Interviewer: The target is a barstar family protein from Brevundimonas sp., with this sequence: MPLRLEIESGKIDGLEDVHDLVAELPGLPIWFGRNLDALSELAYFVKEPLDIVLINSSALERRLGRRDYKALMSTLEDIRDSPNDDPNWQPVTLTLTPLRR

The starting antibody Fv, numbered sequentially along each chain, is: VH: DVQLQESGPSLVKPSQTLSLTCSVTGDSISNDPSSWIRKFPGNRLEYMGFVISESYVIYNPSLKSRISITRDTSKNQYYLDLNSVTTEDTATYYCANMNRPYWGQGTLVTVSA VL: DIVLTQSPATLSVTPGNSVSLSCRASQSISSNLHWYQQKSHESPRLLIKYANKLLSGIPSRFSGSGSGTDFTLSINSVETEDFGMYFCQQSNQRPLTFGGGTKLEIK

The predicted pose of the binder on its target:
């Protein structure tokens, strides 16, 4: 079964909330870094394929501010798009669900 | 219950290679990052490095030219090789599983002529 | 490398009193600061992760606070079993580094 990381924009007031969600993933070192550098390596640390889902994603830039939003999205897109042939790099999908009204 | 135990020589001469083994029981070493930490006289602790996967090993840059951490999943062991030791490498060496965490009891290695 | 400076180096306390141990980072490490206890002839034991999250099985008299560069480990009503070395450790960036430790000893 793939692991699931849900980032619900309505519950996000800063990158610390994203790092809280990451820290709940099973199998990480208990000191896994709460920062984007550590996040960029997440696929090496998880032991199963990972589905990252951004819920109400069209609101996320407002919740984080432009600088943090661009940094987060660049990191997540790099994880998704990495042409990584390493067998220990877990497959990652990134799904954005737009604002529901 | 996971247990880790360090083994190897207690005395190594300068310029030689320090080689230690960590034997793990109670879980597969494939499930957790495997690490080595050392404690110098005077209580200074240093992370030496850790293995995330067979192809992803992270070393402390201060040791990178001298250190190798490897593992053998069939024996459920992982290893430390530290080349070209000096007396400044005298320390207690620990292996540790970082998920839970569990530490070995530590083994004192003295580097002396 | 991120330098962690612990103070005081030695802290003498009478059991029953409360103490605070300081760890200061050379640059911001957010909440990526963890506290270990090491008693004589024992391996280090993790007490607190991410500045303030107490591990299961650790007595509630231990608590942690701080973020950024200044961090505190507090022990309310020190018990005789609490004497030993305390180390902070950061995981904000590589290499992972430890503070120099604070020795908690009986007054």
């Amino acid at each position: 079964m793939p692991l699931r990381l849900e980032i619900e924009s309505g519950k996000i007031d800063g990158l610390e909330d994203v790092h809280d969600l990451v820290a709940e993933l099973p199998g990480l070192p208990i000191w896994f870094g709460r920062n984007l550098d550590a996040l960029s390596e997440l696929a090496y640390f998880v032991k199963e394929p990972l589905d990252i889902v951004l819920i109400n994603s069209s609101a996320l830039e407002r919740r984080l501010g432009r600088r943090d939003y661009k940094a987060l999205m660049s990191t997540l897109e790099d994880i998704r798009d990495s042409p990584n042939d390493d067998p220990n790099w877990q497959p990652v999908t990134l799904t954005l669900t737009p604002l529901r009204r | 219950d996971v247990q880790l135990q360090e083994s190897g020589p207690s005395l190594v001469k300068p310029s030689q290679t320090l080689s230690l083994t960590c034997s793990v029981t109670g879980d597969s070493i494939s499930n957790d990052p495997s690490s080595w930490i050392r404690k110098f006289p005077g209580n200074r602790l240093e992370y030496m490095g850790f293995v995330i996967s067979e192809s992803y090993v992270i070393y402390n840059p201060s040791l990178k030219s001298r250190i190798s951490i490897t593992r053998d999943t069939s024996k459920n062991q992982y290893y430390l090789d530290l080349n070209s030791v000096t007396t400044e490498d005298t320390a207690t060496y620990y292996c540790a599983n970082m998920n839970r965490p569990y530490w070995g009891q530590g083994t004192l290695v003295t580097v002396s002529a | 490398d991120i330098v962690l400076t612990q103070s005081p180096a030695t802290l003498s306390v009478t059991p029953g009193n409360s103490v605070s141990l300081s760890c200061r980072a050379s640059q911001s490490i957010s909440s990526n600061l963890h506290w270990y206890q090491q008693k004589s002839h024992e391996s280090p034991r993790l007490l607190i992760k991410y500045a303030n999250k107490l591990l299961s099985g650790i007595p509630s008299r231990f608590s942690g606070s701080g973020s950024g560069t200044d961090f505190t480990l507090s022990i309310n009503s020190v018990e005789t079993e609490d004497f030993g070395m305390y180390f902070c450790q950061q995981s904000n960036q590589r290499p992972l580094t430890f503070g120099g430790g604070t020795k908690l000893e009986i007054k």

Designer: All structures and binding effects here are computed, not measured.

Interviewer: Is heavy F50Y with light S91R a favourable change for binding?

Designer: No, it is predicted to be highly unfavourable. Heavy F50 and light S91 both lie against target W31, and the serine hydrogen-bonds to its backbone. The mutant has no reliable pose. An added hydroxyl and a long, charged arginine may crowd the tryptophan.

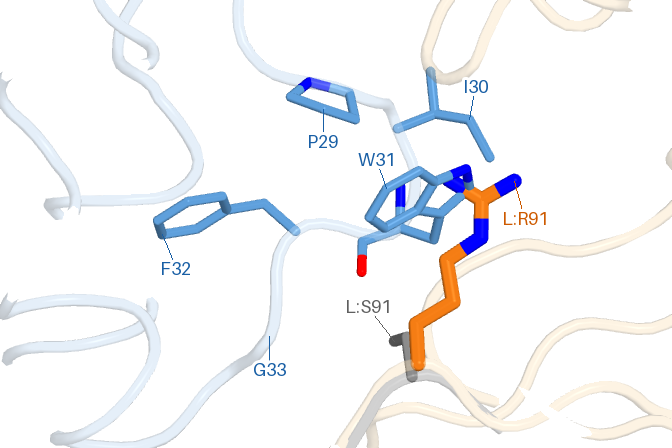
Light S91R overlaid on the earlier pose near target W31, with the old side chain gray, the new one orange and target residues blue. Throughout, dashed lines are the polar contacts of just the one model drawn; the text goes by what most predictions agree on, which may be fewer bonds.

Interviewer: Do heavy S55I and Y56D improve complementarity?

Designer: No, predicted binding worsens greatly. In CDR-H2, S55 hydrogen-bonds to target D86 and N88, while Y56 bonds to target E41 and rests on Y44. The mutant cannot be placed with confidence. Isoleucine has no hydroxyl to offer, and aspartate may repel target E41.

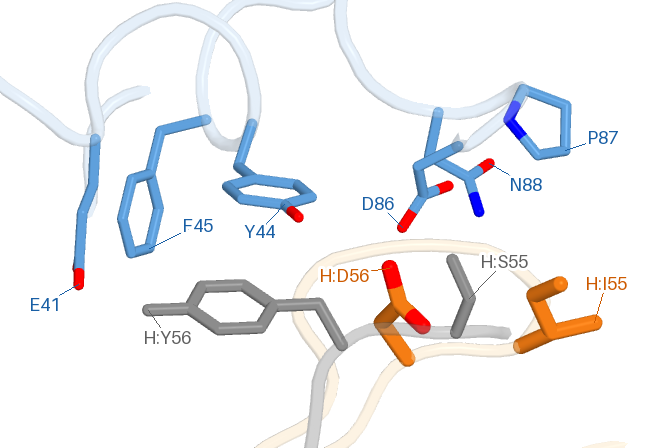
Heavy S55I and Y56D with target E41, Y44, D86 and N88.

Interviewer: What do light N32K and L96F do to affinity?

Designer: They lower predicted affinity sharply. Light N32 fits against target G33 and R34, bonding to the latter's backbone, and light L96 touches target W31. Again no dependable pose emerges. Lysine beside arginine could be repelled, and phenylalanine may be too bulky.

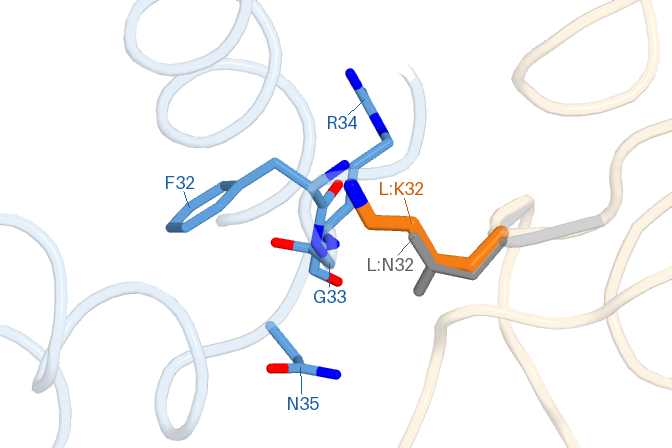
Light N32K overlaid on the earlier pose near target G33 and R34.

Interviewer: Do heavy S55D and light Y50M impair binding?

Designer: Yes, severely, in the prediction. Light Y50, in CDR-L2, bonds to the backbone of target I30 and F32 and lies against W31, F32 and R34. Methionine, lacking the ring and hydroxyl, keeps only the R34 contact, and light S31 also loses its bond to that arginine. Heavy D55 gives up the serine's bonds and just grazes target P87 and N88.

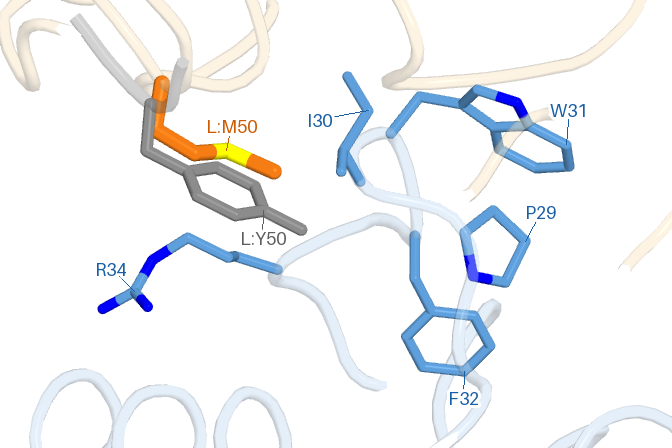
Light Y50M with target I30, W31, F32 and R34.

Interviewer: Would you expect heavy M98D and light N92D to destabilise the complex?

Designer: No, the complex is likely stabilised, and this becomes the running best. In CDR-H3, D98 keeps methionine's backbone bond to target I30 and its contact with W31, while adding contact with P29 and a hydrogen bond to W31. Heavy N99 gains a bond to the target L28 backbone. Light D92 bonds to target N35 just as asparagine does. The new contacts suggest that heavy D98 matters more, though neither substitution appears alone.

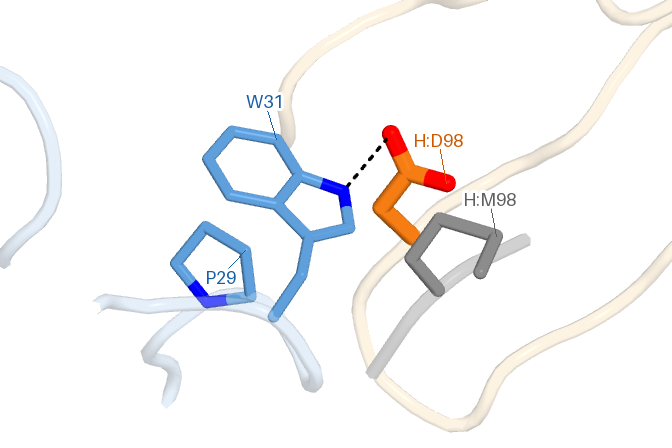
Heavy M98D with target P29 and W31.

Interviewer: Is light S31N with light D92A favourable?

Designer: No, the prediction is far worse than the running best. Light N31 retains the bond to target R34 and adds packing, but alanine holds target N35 only through its own backbone. Light K49 and Y50 also lose their hold on target I30, so the damage may reflect a wider shift.

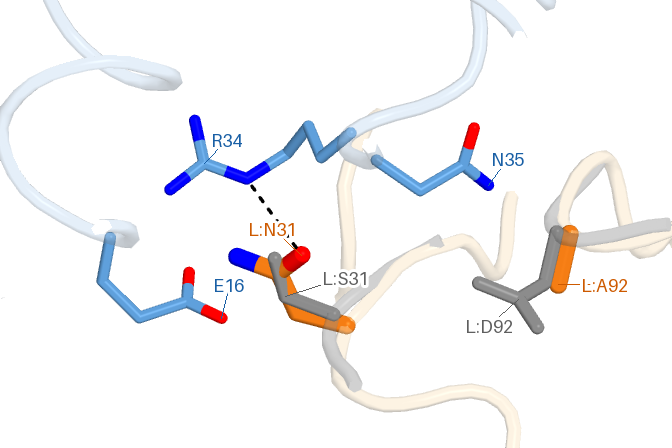
Light S31N and D92A with target E16, R34 and N35.

Interviewer: Do heavy S55K and light Y50W improve complementarity?

Designer: No, modelled binding worsens. Lysine trades the hydrogen bond to target D86 for packing there and a salt bridge with D85. Tryptophan touches target A23 and R34 but loses tyrosine's bonds to the I30 and F32 backbone. Contacts gained elsewhere with target F45 and K47 apparently do not compensate.

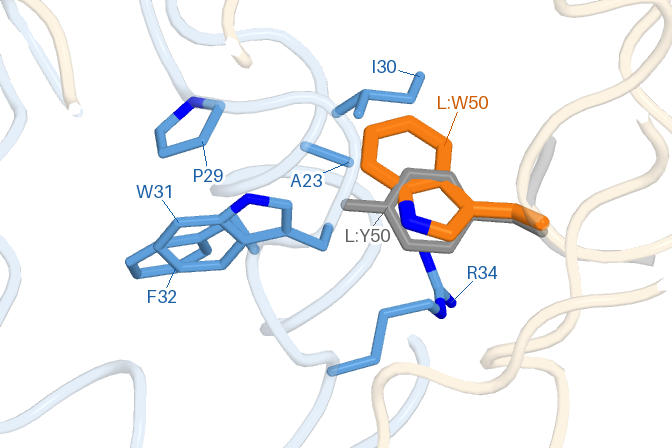
Light Y50W with target A23, I30, F32 and R34.

Interviewer: What do heavy I52L and D98V do to affinity?

Designer: They lower it, by prediction. Leucine sits against target Y44 and F45 as isoleucine does. Valine keeps the packing and backbone bond at heavy 98 but cannot accept a hydrogen bond from target W31. Heavy P33 also leaves target P29, and heavy N99 loses its bond to target L28. Valine seems the likelier cause.

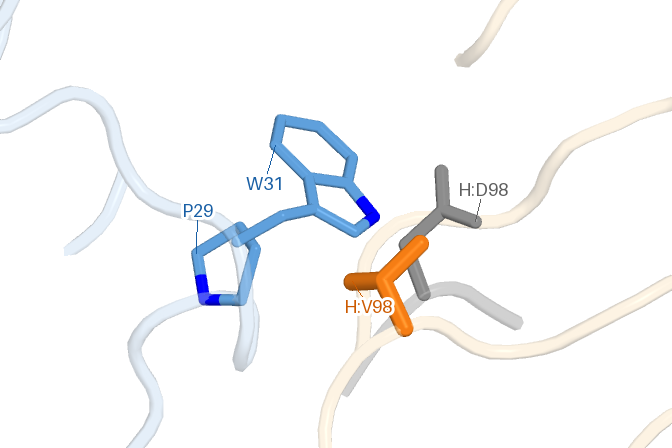
Heavy D98V with target P29 and W31.

Interviewer: Do heavy N99K and light N32L impair binding?

Designer: Yes, predicted binding is badly impaired. Both asparagines bond to target backbone, heavy N99 at G27 and L28, light N32 at R34. Their replacements merely touch target G27 and R34, respectively, and light D92 lets go of target N35. Short amides probably suit these exposed backbone groups better.

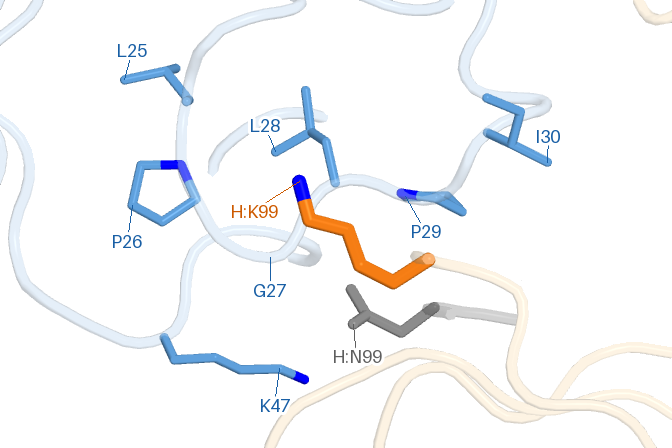
Heavy N99K with target G27, L28 and P29.

Interviewer: Would you expect heavy Y56I and light R94Q to destabilise the complex?

Designer: Yes, it is likely destabilised. Both links to target E41 go: the tyrosine's hydrogen bond and the salt bridge from CDR-L3. Isoleucine rests against target Y44 and N88, while the uncharged glutamine only brushes target W31. Heavy S55 also loses its bond to target D86.

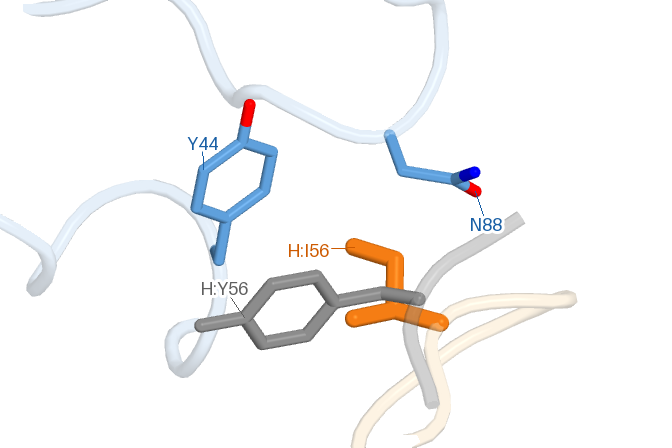
Heavy Y56I near target Y44 and N88, with the old binder overlaid on the new pose.

Interviewer: Is heavy S53F with light S31G favourable?

Designer: It is predicted to be about neutral. Phenylalanine touches target N88 as serine does, while glycine drops the bond to target R34. Heavy N99 loses its bond to target L28, but contacts appear with target F45 and K47. Both serines seem replaceable, though the running best stays.

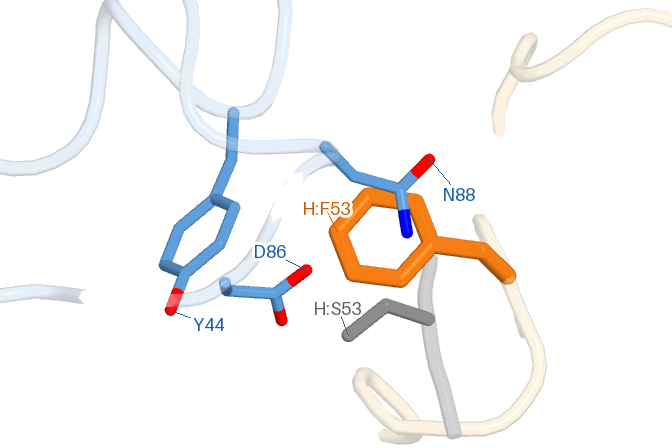
Heavy S53F with target Y44, D86 and N88.

Interviewer: Do heavy S55R and D98M improve complementarity?

Designer: No, computed binding worsens. Arginine lies against target P87 instead of bonding to D86. Restoring methionine removes the hydrogen bond to target W31, and heavy N99 loses its bond to target L28. That echoes valine, although arginine may share the blame.

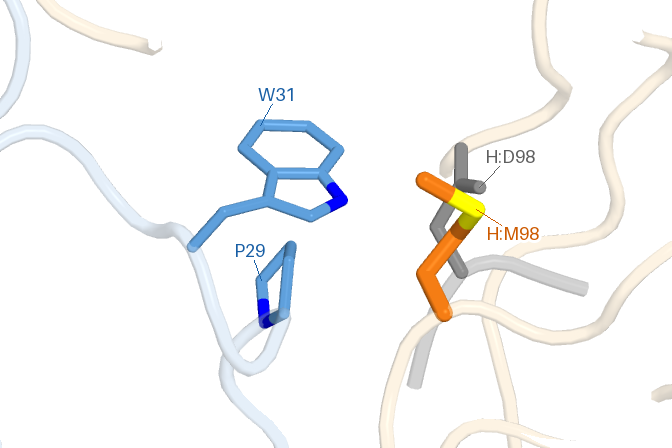
Heavy D98M with target P29 and W31.

Interviewer: What do heavy Y56R and light D92S do to affinity?

Designer: Nothing meaningful; predicted affinity holds steady, and neither is kept. Arginine touches target Y44 and N88 without bonding to E41, and serine keeps only the backbone bond to target N35. Neither lost bond looks essential, so the missing side-chain bond probably does not fully explain the earlier light D92A mutant.

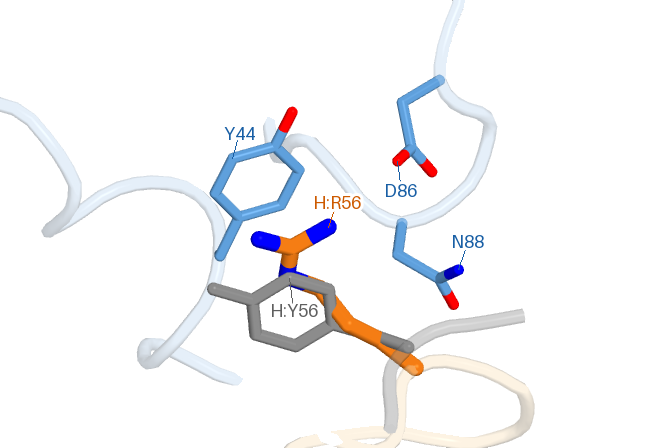
Heavy Y56R near target Y44, D86 and N88, with the old binder overlaid on the new pose.

Interviewer: Do heavy I52F and light D92N impair binding?

Designer: Yes, in the model they do. Phenylalanine keeps target Y44 and F45 and reaches N88, which heavy S53 no longer touches. Light N92 retains just the backbone bond to target N35. Since serine there seems tolerable with the same loss, the bulky ring may be the problem.

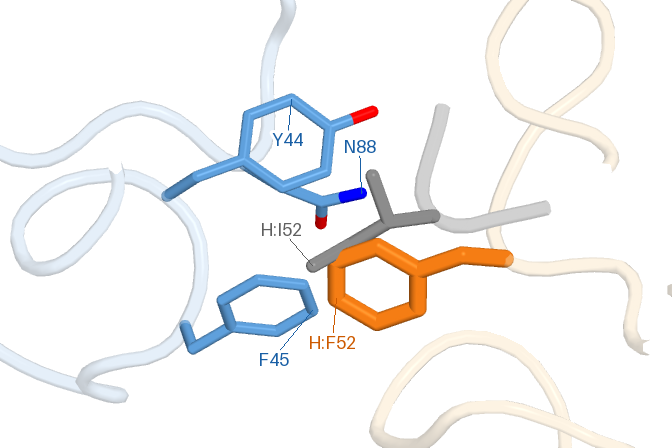
Heavy I52F with target Y44, F45 and N88.

Interviewer: Would you expect heavy S30A and D32L to destabilise the complex?

Designer: No, stability likely stays about the same, and the running best stands. These CDR-H1 positions are peripheral. Alanine picks up a faint contact with target K47, while leucine loses aspartate's faint contacts with target G27 and K47.

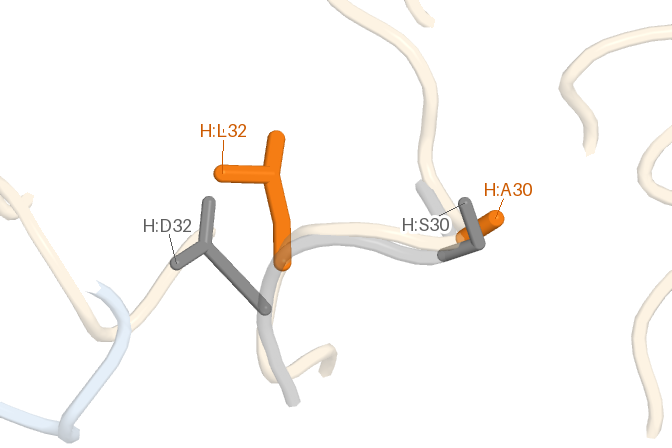
Heavy S30A and D32L, with the old binder overlaid on the new pose and no target residue close enough to draw.

Interviewer: Is heavy I52L with light K53T favourable?

Designer: Yes, it is predicted to be favourable and becomes the running best. Leucine again rests on target Y44 and F45, and neither residue at light 53, in CDR-L2, steadily touches the target. The contacts do not explain the gain, which could come from either substitution. It does strengthen the suspicion that heavy D98V hurts the earlier leucine mutant.

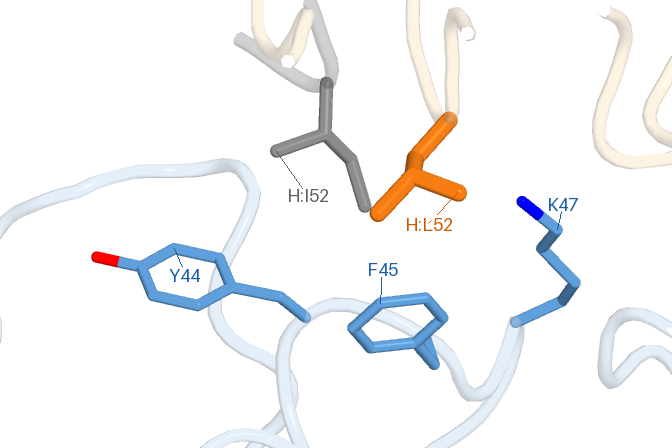
Heavy I52L with target Y44, F45 and K47.

Interviewer: Do heavy Y56K and D98L improve complementarity?

Designer: No, predicted binding is much worse. Lysine keeps contact with target Y44 and adds N88. Leucine preserves the packing and backbone bond at heavy 98 but, like valine and methionine, loses the hydrogen bond to target W31. Framework residue heavy Y47 also loses its bond to that tryptophan, and heavy N99 leaves target G27.

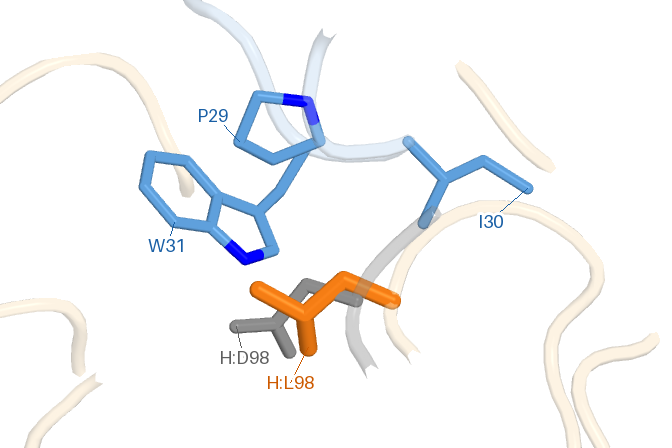
Heavy D98L with target P29, I30 and W31.

Interviewer: Which design is best overall?

Designer: The one carrying heavy I52L and M98D with light K53T and N92D. It has a confidently modelled interface and is predicted to bind far better than the start: VH: DVQLQESGPSLVKPSQTLSLTCSVTGDSISNDPSSWIRKFPGNRLEYMGFVLSESYVIYNPSLKSRISITRDTSKNQYYLDLNSVTTEDTATYYCANDNRPYWGQGTLVTVSA VL: DIVLTQSPATLSVTPGNSVSLSCRASQSISSNLHWYQQKSHESPRLLIKYANTLLSGIPSRFSGSGSGTDFTLSINSVETEDFGMYFCQQSDQRPLTFGGGTKLEIK

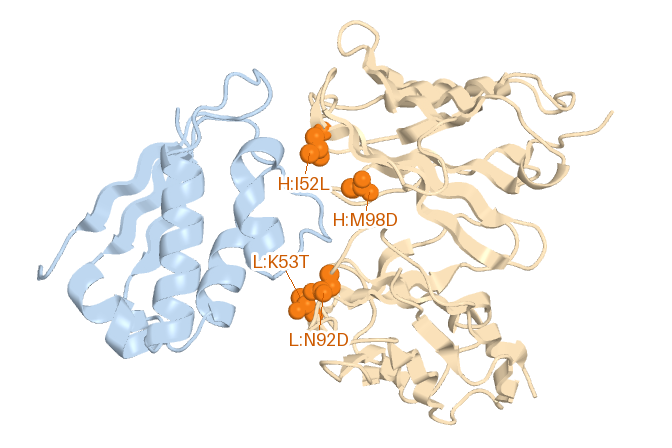
The final complex, with the target pale blue, the binder pale orange and side chains that differ from the start as orange spheres.

Interviewer: What does this target want from a binder?

Designer: The predictions favour a close fit around the target loop from G27 to N35, especially W31. Heavy F50 and light H34, S91 and L96 pack around that tryptophan, while heavy Y47 and D98 hydrogen-bond to it. The loop's backbone appears to want precisely placed polar partners: asparagines at heavy 99 and light 32, and tyrosine at light 50.

On the helical side, the predictions favour leucine at heavy 52 against target Y44 and F45, and arginine at light 94 paired with target E41. Tyrosine at heavy 56 covers target Y44, though arginine can be tolerated, and serine at heavy 55 bonds near target D86 and N88. Heavy 30, 32 and 53 and light 31 and 92 accept some replacements.

Because substitutions come in pairs, individual roles remain inferences. Still, the predictions argue against hydrophobic side chains at heavy 98, extra bulk around target W31 or at heavy 52, and trading bonds to the target backbone for packing alone.